A surface that combines acidic side chains, exposed backbone and nonpolar patches poses a chemical problem: a binder has to cover the greasy parts while giving new partners to the polar groups it takes away from water. This site on a plasmid stabilization protein from Helicobacter has all three, spread over helices, strands and loops. The binder here was a nanobody.

Target sequence: MVVCYSSEFIEQLANIVSFIAQDNQTRADEFSSTLKQKIETIAQMPYRFRQNPILQDKNIRDLIYKGYVVVFAISQDTITILGIFKHNIWKPESLDNKT

Starting nanobody: QVQLQESGGGLVQPGGSLRLSCAASGFSMRYLDMSWVRQAPGEGREWVSDIGHSGSRTYYADSVKGRFTIARDNVKNTLYLLMDSLKSDDTAVYYCARLLIRTGGGREYDYWGQGTQVTVSS

Computed backbone of the complex, before any changes:
Amino acid sequence: MVVCYSSEFIEQLANIVSFIAQDNQTRADEFSSTLKQKIETIAQMPYRFRQNPILQDKNIRDLIYKGYVVVFAISQDTITILGIFKHNIWKPESLDNKT
Amino acid sequence: QVQLQESGGGLVQPGGSLRLSCAASGFSMRYLDMSWVRQAPGEGREWVSDIGHSGSRTYYADSVKGRFTIARDNVKNTLYLLMDSLKSDDTAVYYCARLLIRTGGGREYDYWGQGTQVTVSS
Repeated sequence: MVVCYSSEFIEQLANIVSFIAQDNQTRADEFSSTLKQKIETIAQMPYRFRQNPILQDKNIRDLIYKGYVVVFAISQDTITILGIFKHNIWKPESLDNKT
Repeated sequence: QVQLQESGGGLVQPGGSLRLSCAASGFSMRYLDMSWVRQAPGEGREWVSDIGHSGSRTYYADSVKGRFTIARDNVKNTLYLLMDSLKSDDTAVYYCARLLIRTGGGREYDYWGQGTQVTVSS
């Protein structure tokens, strides 16, 4: 099973890393490298991660790291990293809050 | 079995329009980035456009920006390329491809269609 990245995730991660780097480059490097290490372990037991509550698809799972949620999809031969966003930004009660 | 099948090519005059389609079977495009790549006679393959898995992000080569539109329909498992304002330089075989981005940012196309010919001539 192979880990692949979406262009959406890559762009989102770069923005987060750049934001952290403005304050502390060492912390930005640590964030990026530790997150990539955790992502590489997903293929070992991908279904042990919780189901994403937003998409309601049992093949869509969450990896949580330092207040961020990494959303990934499990398919027959690949694990695809779909995106990364801040935990608690979205509310499930369908609040139309687009900030 | 993974298959990508392009259609919609043909002969058009300069300034004309075509819509290419790429039907995927044996896998779901729903969570994958997809690409169009073209190859003109006697040339190497040239990247044309990418679309992200959600359809919310699109990317274009400078040579086609403003003239081509990439789209996807994840329910029909189909990728599209709408080509407007066609030029003779757009003459090529057009391939759709499944885009995989690996650790380190390397871009790979692990599966290709057989291509559809687009010919722009007066």

The structures and the shifts in binding described below were predicted by computer, and none was measured. Each mutant was compared with its parent, the best design up to that point. Residues are numbered sequentially along each chain, not by an antibody scheme, and CDR1 to CDR3 are the nanobody's binding loops.

## D33G and S56T

Pairing D33G in CDR1 with S56T in CDR2 was predicted to destabilize the complex severely. The aspartate had rested against target S6 and hydrogen-bonded to target S7, including its backbone. Glycine kept none of this, and the nanobody shifted. Position 56 only grazed the target before and after, so the missing aspartate was the likelier cause, though the changes were not separated.

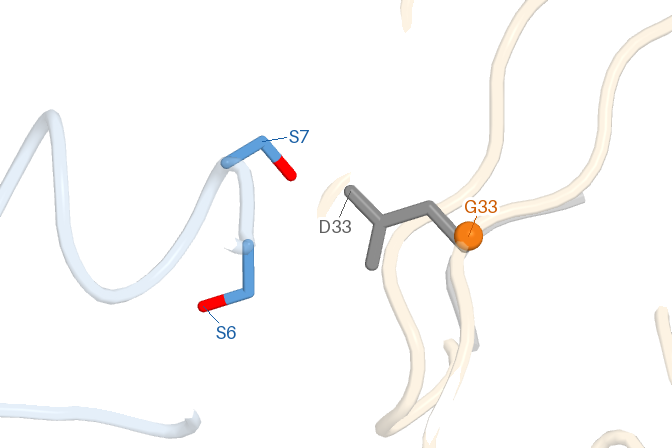
D33G beside target S6 and S7, with the old side chain in gray, the new one in orange and target residues in blue. Here and below, any dashes link polar atoms that lie close in one sampled model; the description keeps to bonds found in a majority of the models.

## S54T and R57G

Two CDR2 changes, S54T and R57G, together brought a large predicted destabilization. In the parent, the serine hydrogen-bonded to target E8, while the arginine lay along the same helix and formed a salt bridge with target E11. Glycine cannot offer that charge pairing, but the mutant could not be placed reliably on the target, leaving each change's share unknown.

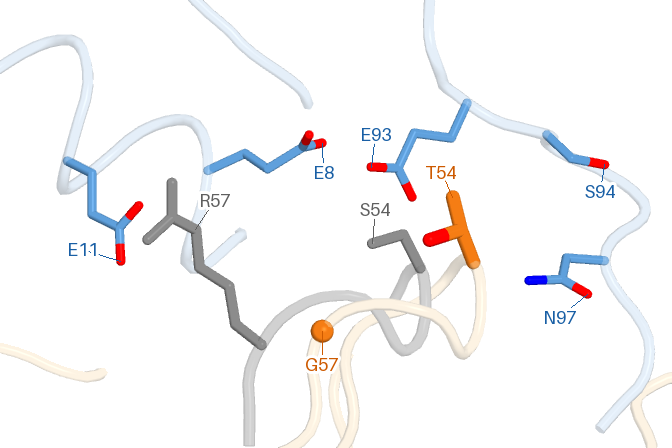
S54T and R57G, with target E8, E11, E93, S94 and N97.

## I101G

I101G, in CDR3, was predicted to destabilize the complex. Isoleucine had paired its backbone with that of target Y5 and nestled against target Y5, S7 and I10. With glycine the nanobody moved, its L100 took over the backbone pairing, and its H53 and S54 lost contacts with target E8. The side chain probably helped hold the loop in register.

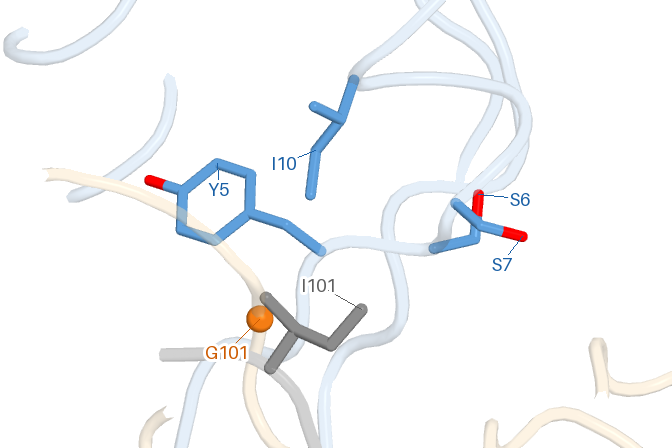
I101G among target Y5, S6, S7 and I10.

## L100I

Swapping leucine for its isomer in CDR3, L100I, destabilized the modelled complex. Both side chains sat against target C4, but binder R98 lost its salt bridge to target D77 and binder R102 came away from target V2. Isoleucine branches closer to the backbone, which may have bent the loop enough to disturb its neighbors.

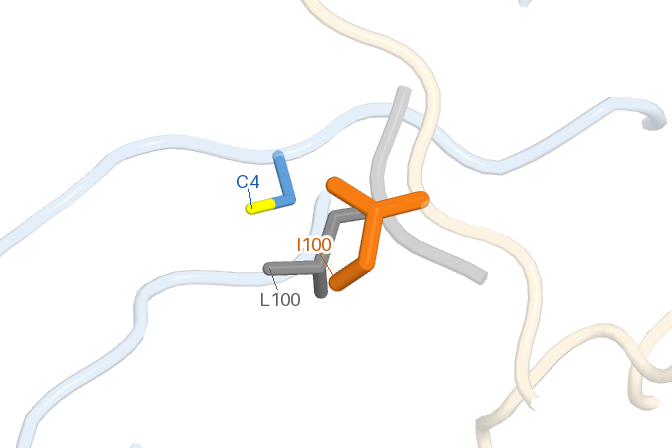
L100I next to target C4.

## S56H

The CDR2 change S56H left predicted stability about where it was. Serine only brushed target E8, and histidine did no more than brush target E8 and E93. The position seemed to have room for a ring but little use for one.

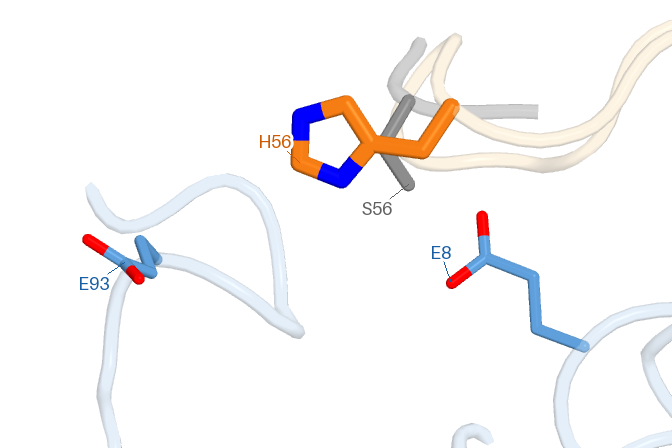
S56H, with target E8 and E93.

## R30P

With R30P in CDR1, the prediction was a less stable complex. Neither residue held a lasting contact with the target, so contacts did not explain the result. Proline restricts the backbone and might have strained the loop.

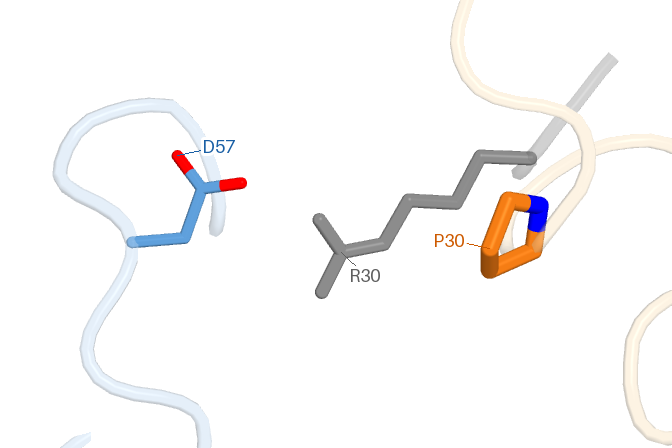
R30P, shown with target D57.

## S54Y and I101V

Combining S54Y in CDR2 with I101V in CDR3 was predicted to destabilize the complex greatly, and no dependable arrangement of the two proteins emerged. Tyrosine may have been too bulky where serine had bonded to target E8, and valine may have been too short to cover target Y5, S7 and I10. Either or both could have been responsible.

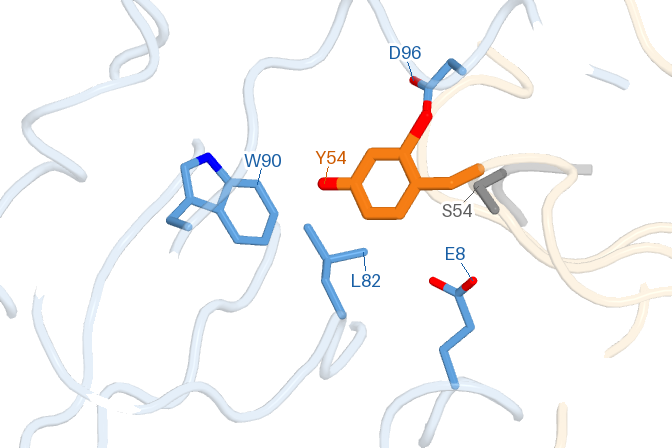
S54Y, with target E8, L82, W90 and D96.

## Y31Q and R57K

Y31Q in CDR1 and R57K in CDR2 sharply destabilized the computed complex. Tyrosine had suited a mixed patch, lying on nonpolar target I60, A73 and L82 while hydrogen-bonding to target D57. Glutamine reached only A73 and L82 of that patch. Lysine preserved the salt bridge to target E11 but not arginine's packing along the helix, and binder R102 also lost touch with target V2. Thinner packing was a plausible cause, though it could not be pinned on one change.

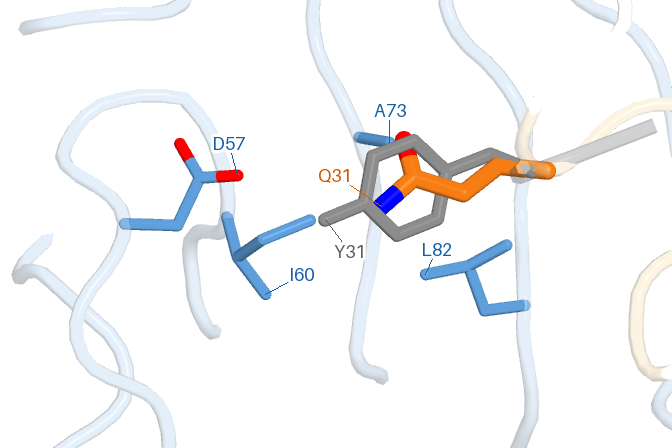
Y31Q amid target D57, I60, A73 and L82.

## T103N

T103N, in CDR3, was predicted to stabilize the complex. Threonine had merely skimmed target Y5 and E40, whereas asparagine settled against that tyrosine. Its flat amide extends a little farther and probably fitted the aromatic residue better. This mutant replaced the starting design as the parent.

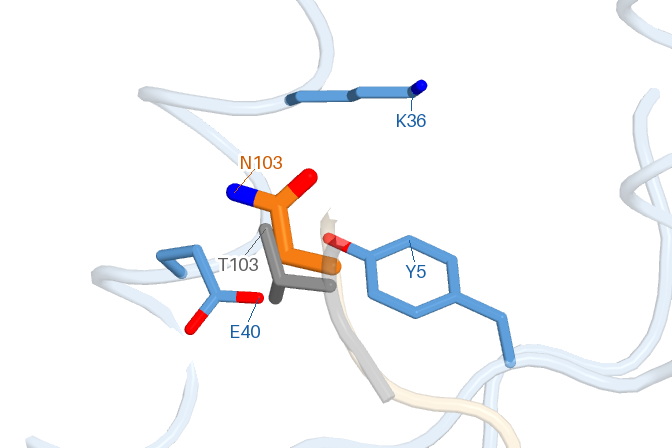
T103N, with target Y5, K36 and E40.

## F27M and G52S

Adding F27M in CDR1 and G52S in CDR2 stabilized the modelled complex, and both were carried forward. Glycine had hardly met target E8, but serine packed against it and formed a hydrogen bond, and binder S56 began bonding to it too. Small hydroxyl side chains are natural partners for a carboxylate. Position 27 had no persistent target contact in either form, which pointed to G52S, although an indirect effect of F27M could not be excluded.

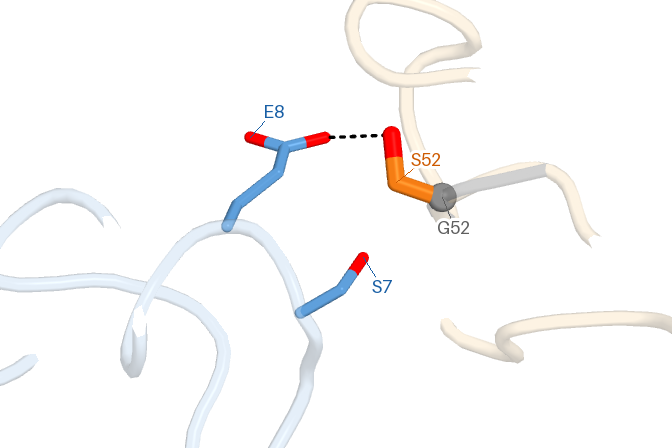
G52S beside target S7 and E8.

## S54N and N103K

Together, S54N in CDR2 and N103K in CDR3 made no appreciable difference to predicted stability. Position 54 gave up its hydrogen bonds to target E8, and binder S52 and H53 lost contacts there as well. Meanwhile, position 103 traded target Y5 for acidic target E40, and binder D33 gained a hydrogen bond to target S6. Gains and losses may have cancelled. The parent was kept.

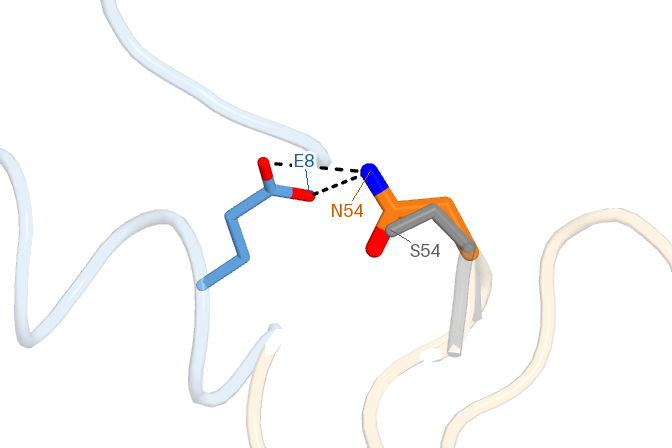
S54N near target E8.

## D33R and G55Y

The mutant carrying D33R in CDR1 and G55Y in CDR2 was predicted to be far less stable in complex, and its placement was too uncertain to read contacts from. A long cation had replaced the short acid that bonded to target S7, and a large ring had replaced a flexible glycine at the fringe of target E8. Either might have spoiled the fit.

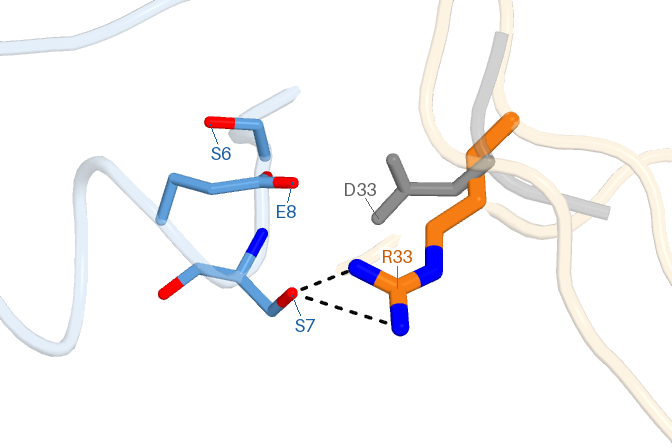
D33R, with target S6, S7 and E8.

## I101M

On its own, I101M in CDR3 caused a large predicted destabilization. Methionine retained both the backbone bond to target Y5 and the contact with target I10. The losses came nearby: binder R98 no longer paired with target D77, and binder R102 lost its hydrogen bond to the backbone of target V3. Isoleucine's shape, beyond its greasiness, appeared to matter for organizing the loop.

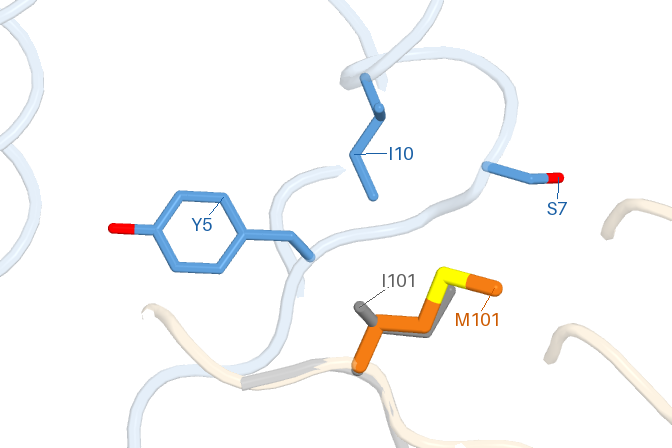
I101M among target Y5, S7 and I10.

## S52D and Y59N

S52D and Y59N, both in CDR2, were predicted to destabilize the complex strongly. Aspartate put a negative charge next to target E8, where serine had donated a hydrogen bond. Binder S54 and S56 lost their bonds to that glutamate, although binder H53 gained one. The shorter asparagine also failed to reach target S7 as tyrosine had. Repulsion and lost packing could both have contributed.

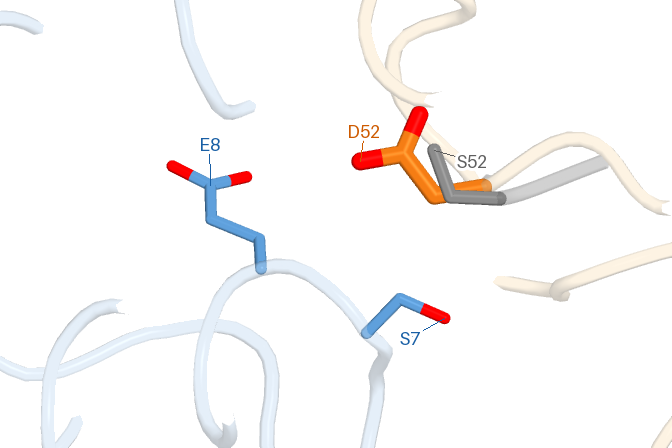
S52D beside target S7 and E8.

## G55K

Putting lysine into CDR2 with G55K destabilized the computed complex. Despite the acidic helix nearby, it found no regular partner, while binder S52 let go of target E8 and binder S54 lost its backbone bond to it. Glycine probably permitted a turn that aimed those neighbors at the glutamate.

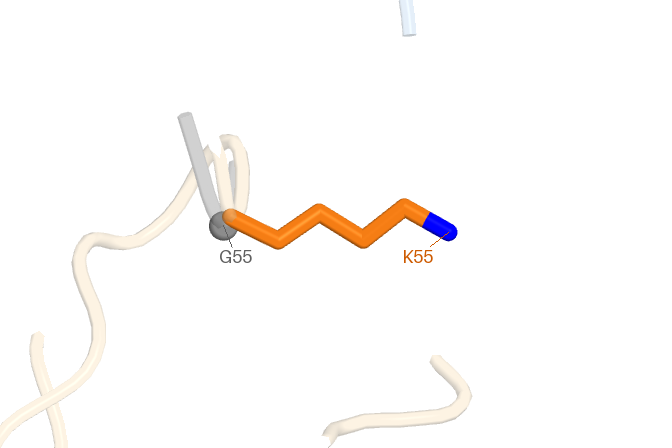
G55K, with no target residue close enough to be drawn.

## R102Y

The CDR3 change R102Y was predicted to stabilize the complex, and it became part of the parent. Tyrosine stayed against target V2 but lacked arginine's bond to the backbone of target V3, while binder D33 gained a hydrogen bond to target S6. An aromatic ring may suit the nonpolar valine better than a charged side chain, though the contacts only partly explained the gain.

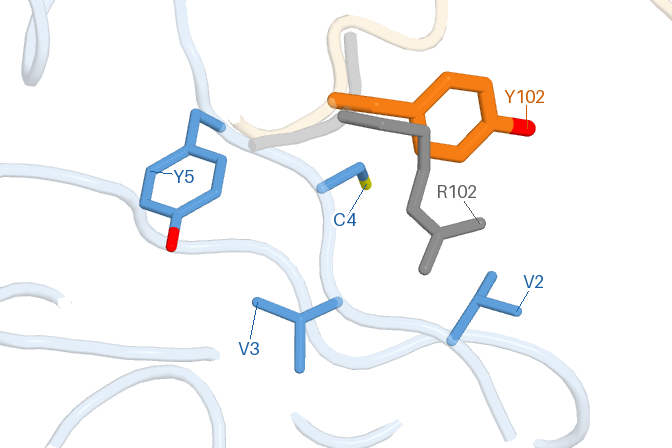
R102Y along target V2, V3, C4 and Y5.

## R30E and I101G

R30E in CDR1 plus I101G in CDR3 heavily destabilized the predicted complex, leaving no trustworthy binding geometry. The arginine had only grazed target L55, whereas the isoleucine had lain on target S7 and I10 and bonded to the backbone of target Y5. I101G had been unfavorable alone in an earlier parent, so it probably contributed, but the role of the charge reversal remained unclear.

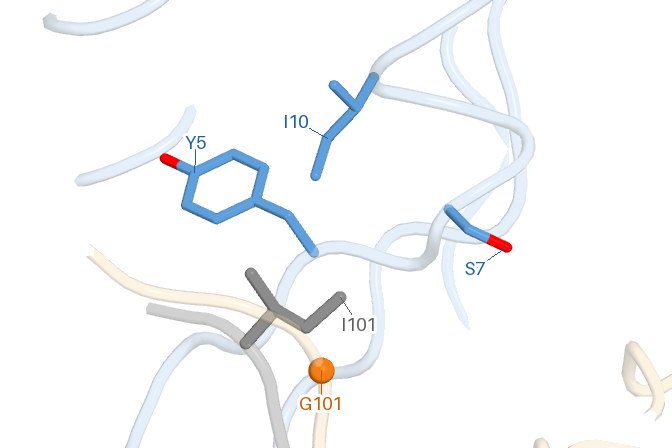
I101G, with target Y5, S7 and I10.

## The best design

The top-ranked nanobody carried F27M, G52S, R102Y and T103N. Together they were predicted to stabilize the complex greatly relative to the start, and the interface was modelled with confidence.

Final nanobody: QVQLQESGGGLVQPGGSLRLSCAASGMSMRYLDMSWVRQAPGEGREWVSDISHSGSRTYYADSVKGRFTIARDNVKNTLYLLMDSLKSDDTAVYYCARLLIYNGGGREYDYWGQGTQVTVSS

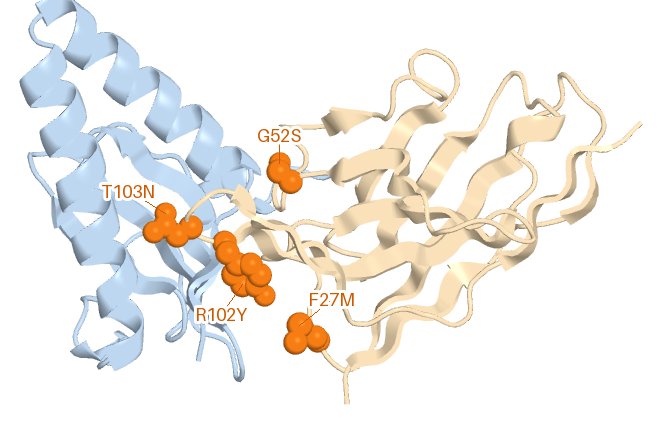
The whole final complex, with the target in pale blue, the binder in pale orange and side chains that differ from the start as orange spheres.

## What this target wants

At the target's acidic helix, the predictions favored hydrogen-bond donors. Binder S52, H53, S54 and S56 surrounded target E8, with G55 apparently shaping the turn, while binder R57 and Y59 engaged target E11. In CDR1, they favored a short acid at position 33 for target S6 and S7, and a tyrosine at 31 that could cover target I60, A73 and L82 while reaching target D57.

Along the target strand from V2 to Y5, they favored closely fitted CDR3 residues: leucine at 100, isoleucine at 101 with its backbone paired to the strand, tyrosine at 102 and asparagine at 103. Binder R98 added a salt bridge to target D77.

The predictions argued against an acid beside target E8, glycine in place of contacting side chains, proline at binder position 30 and large residues at 55. Even mild nonpolar swaps at binder positions 100 and 101 were disfavored, as they kept their own contacts while neighboring residues lost theirs.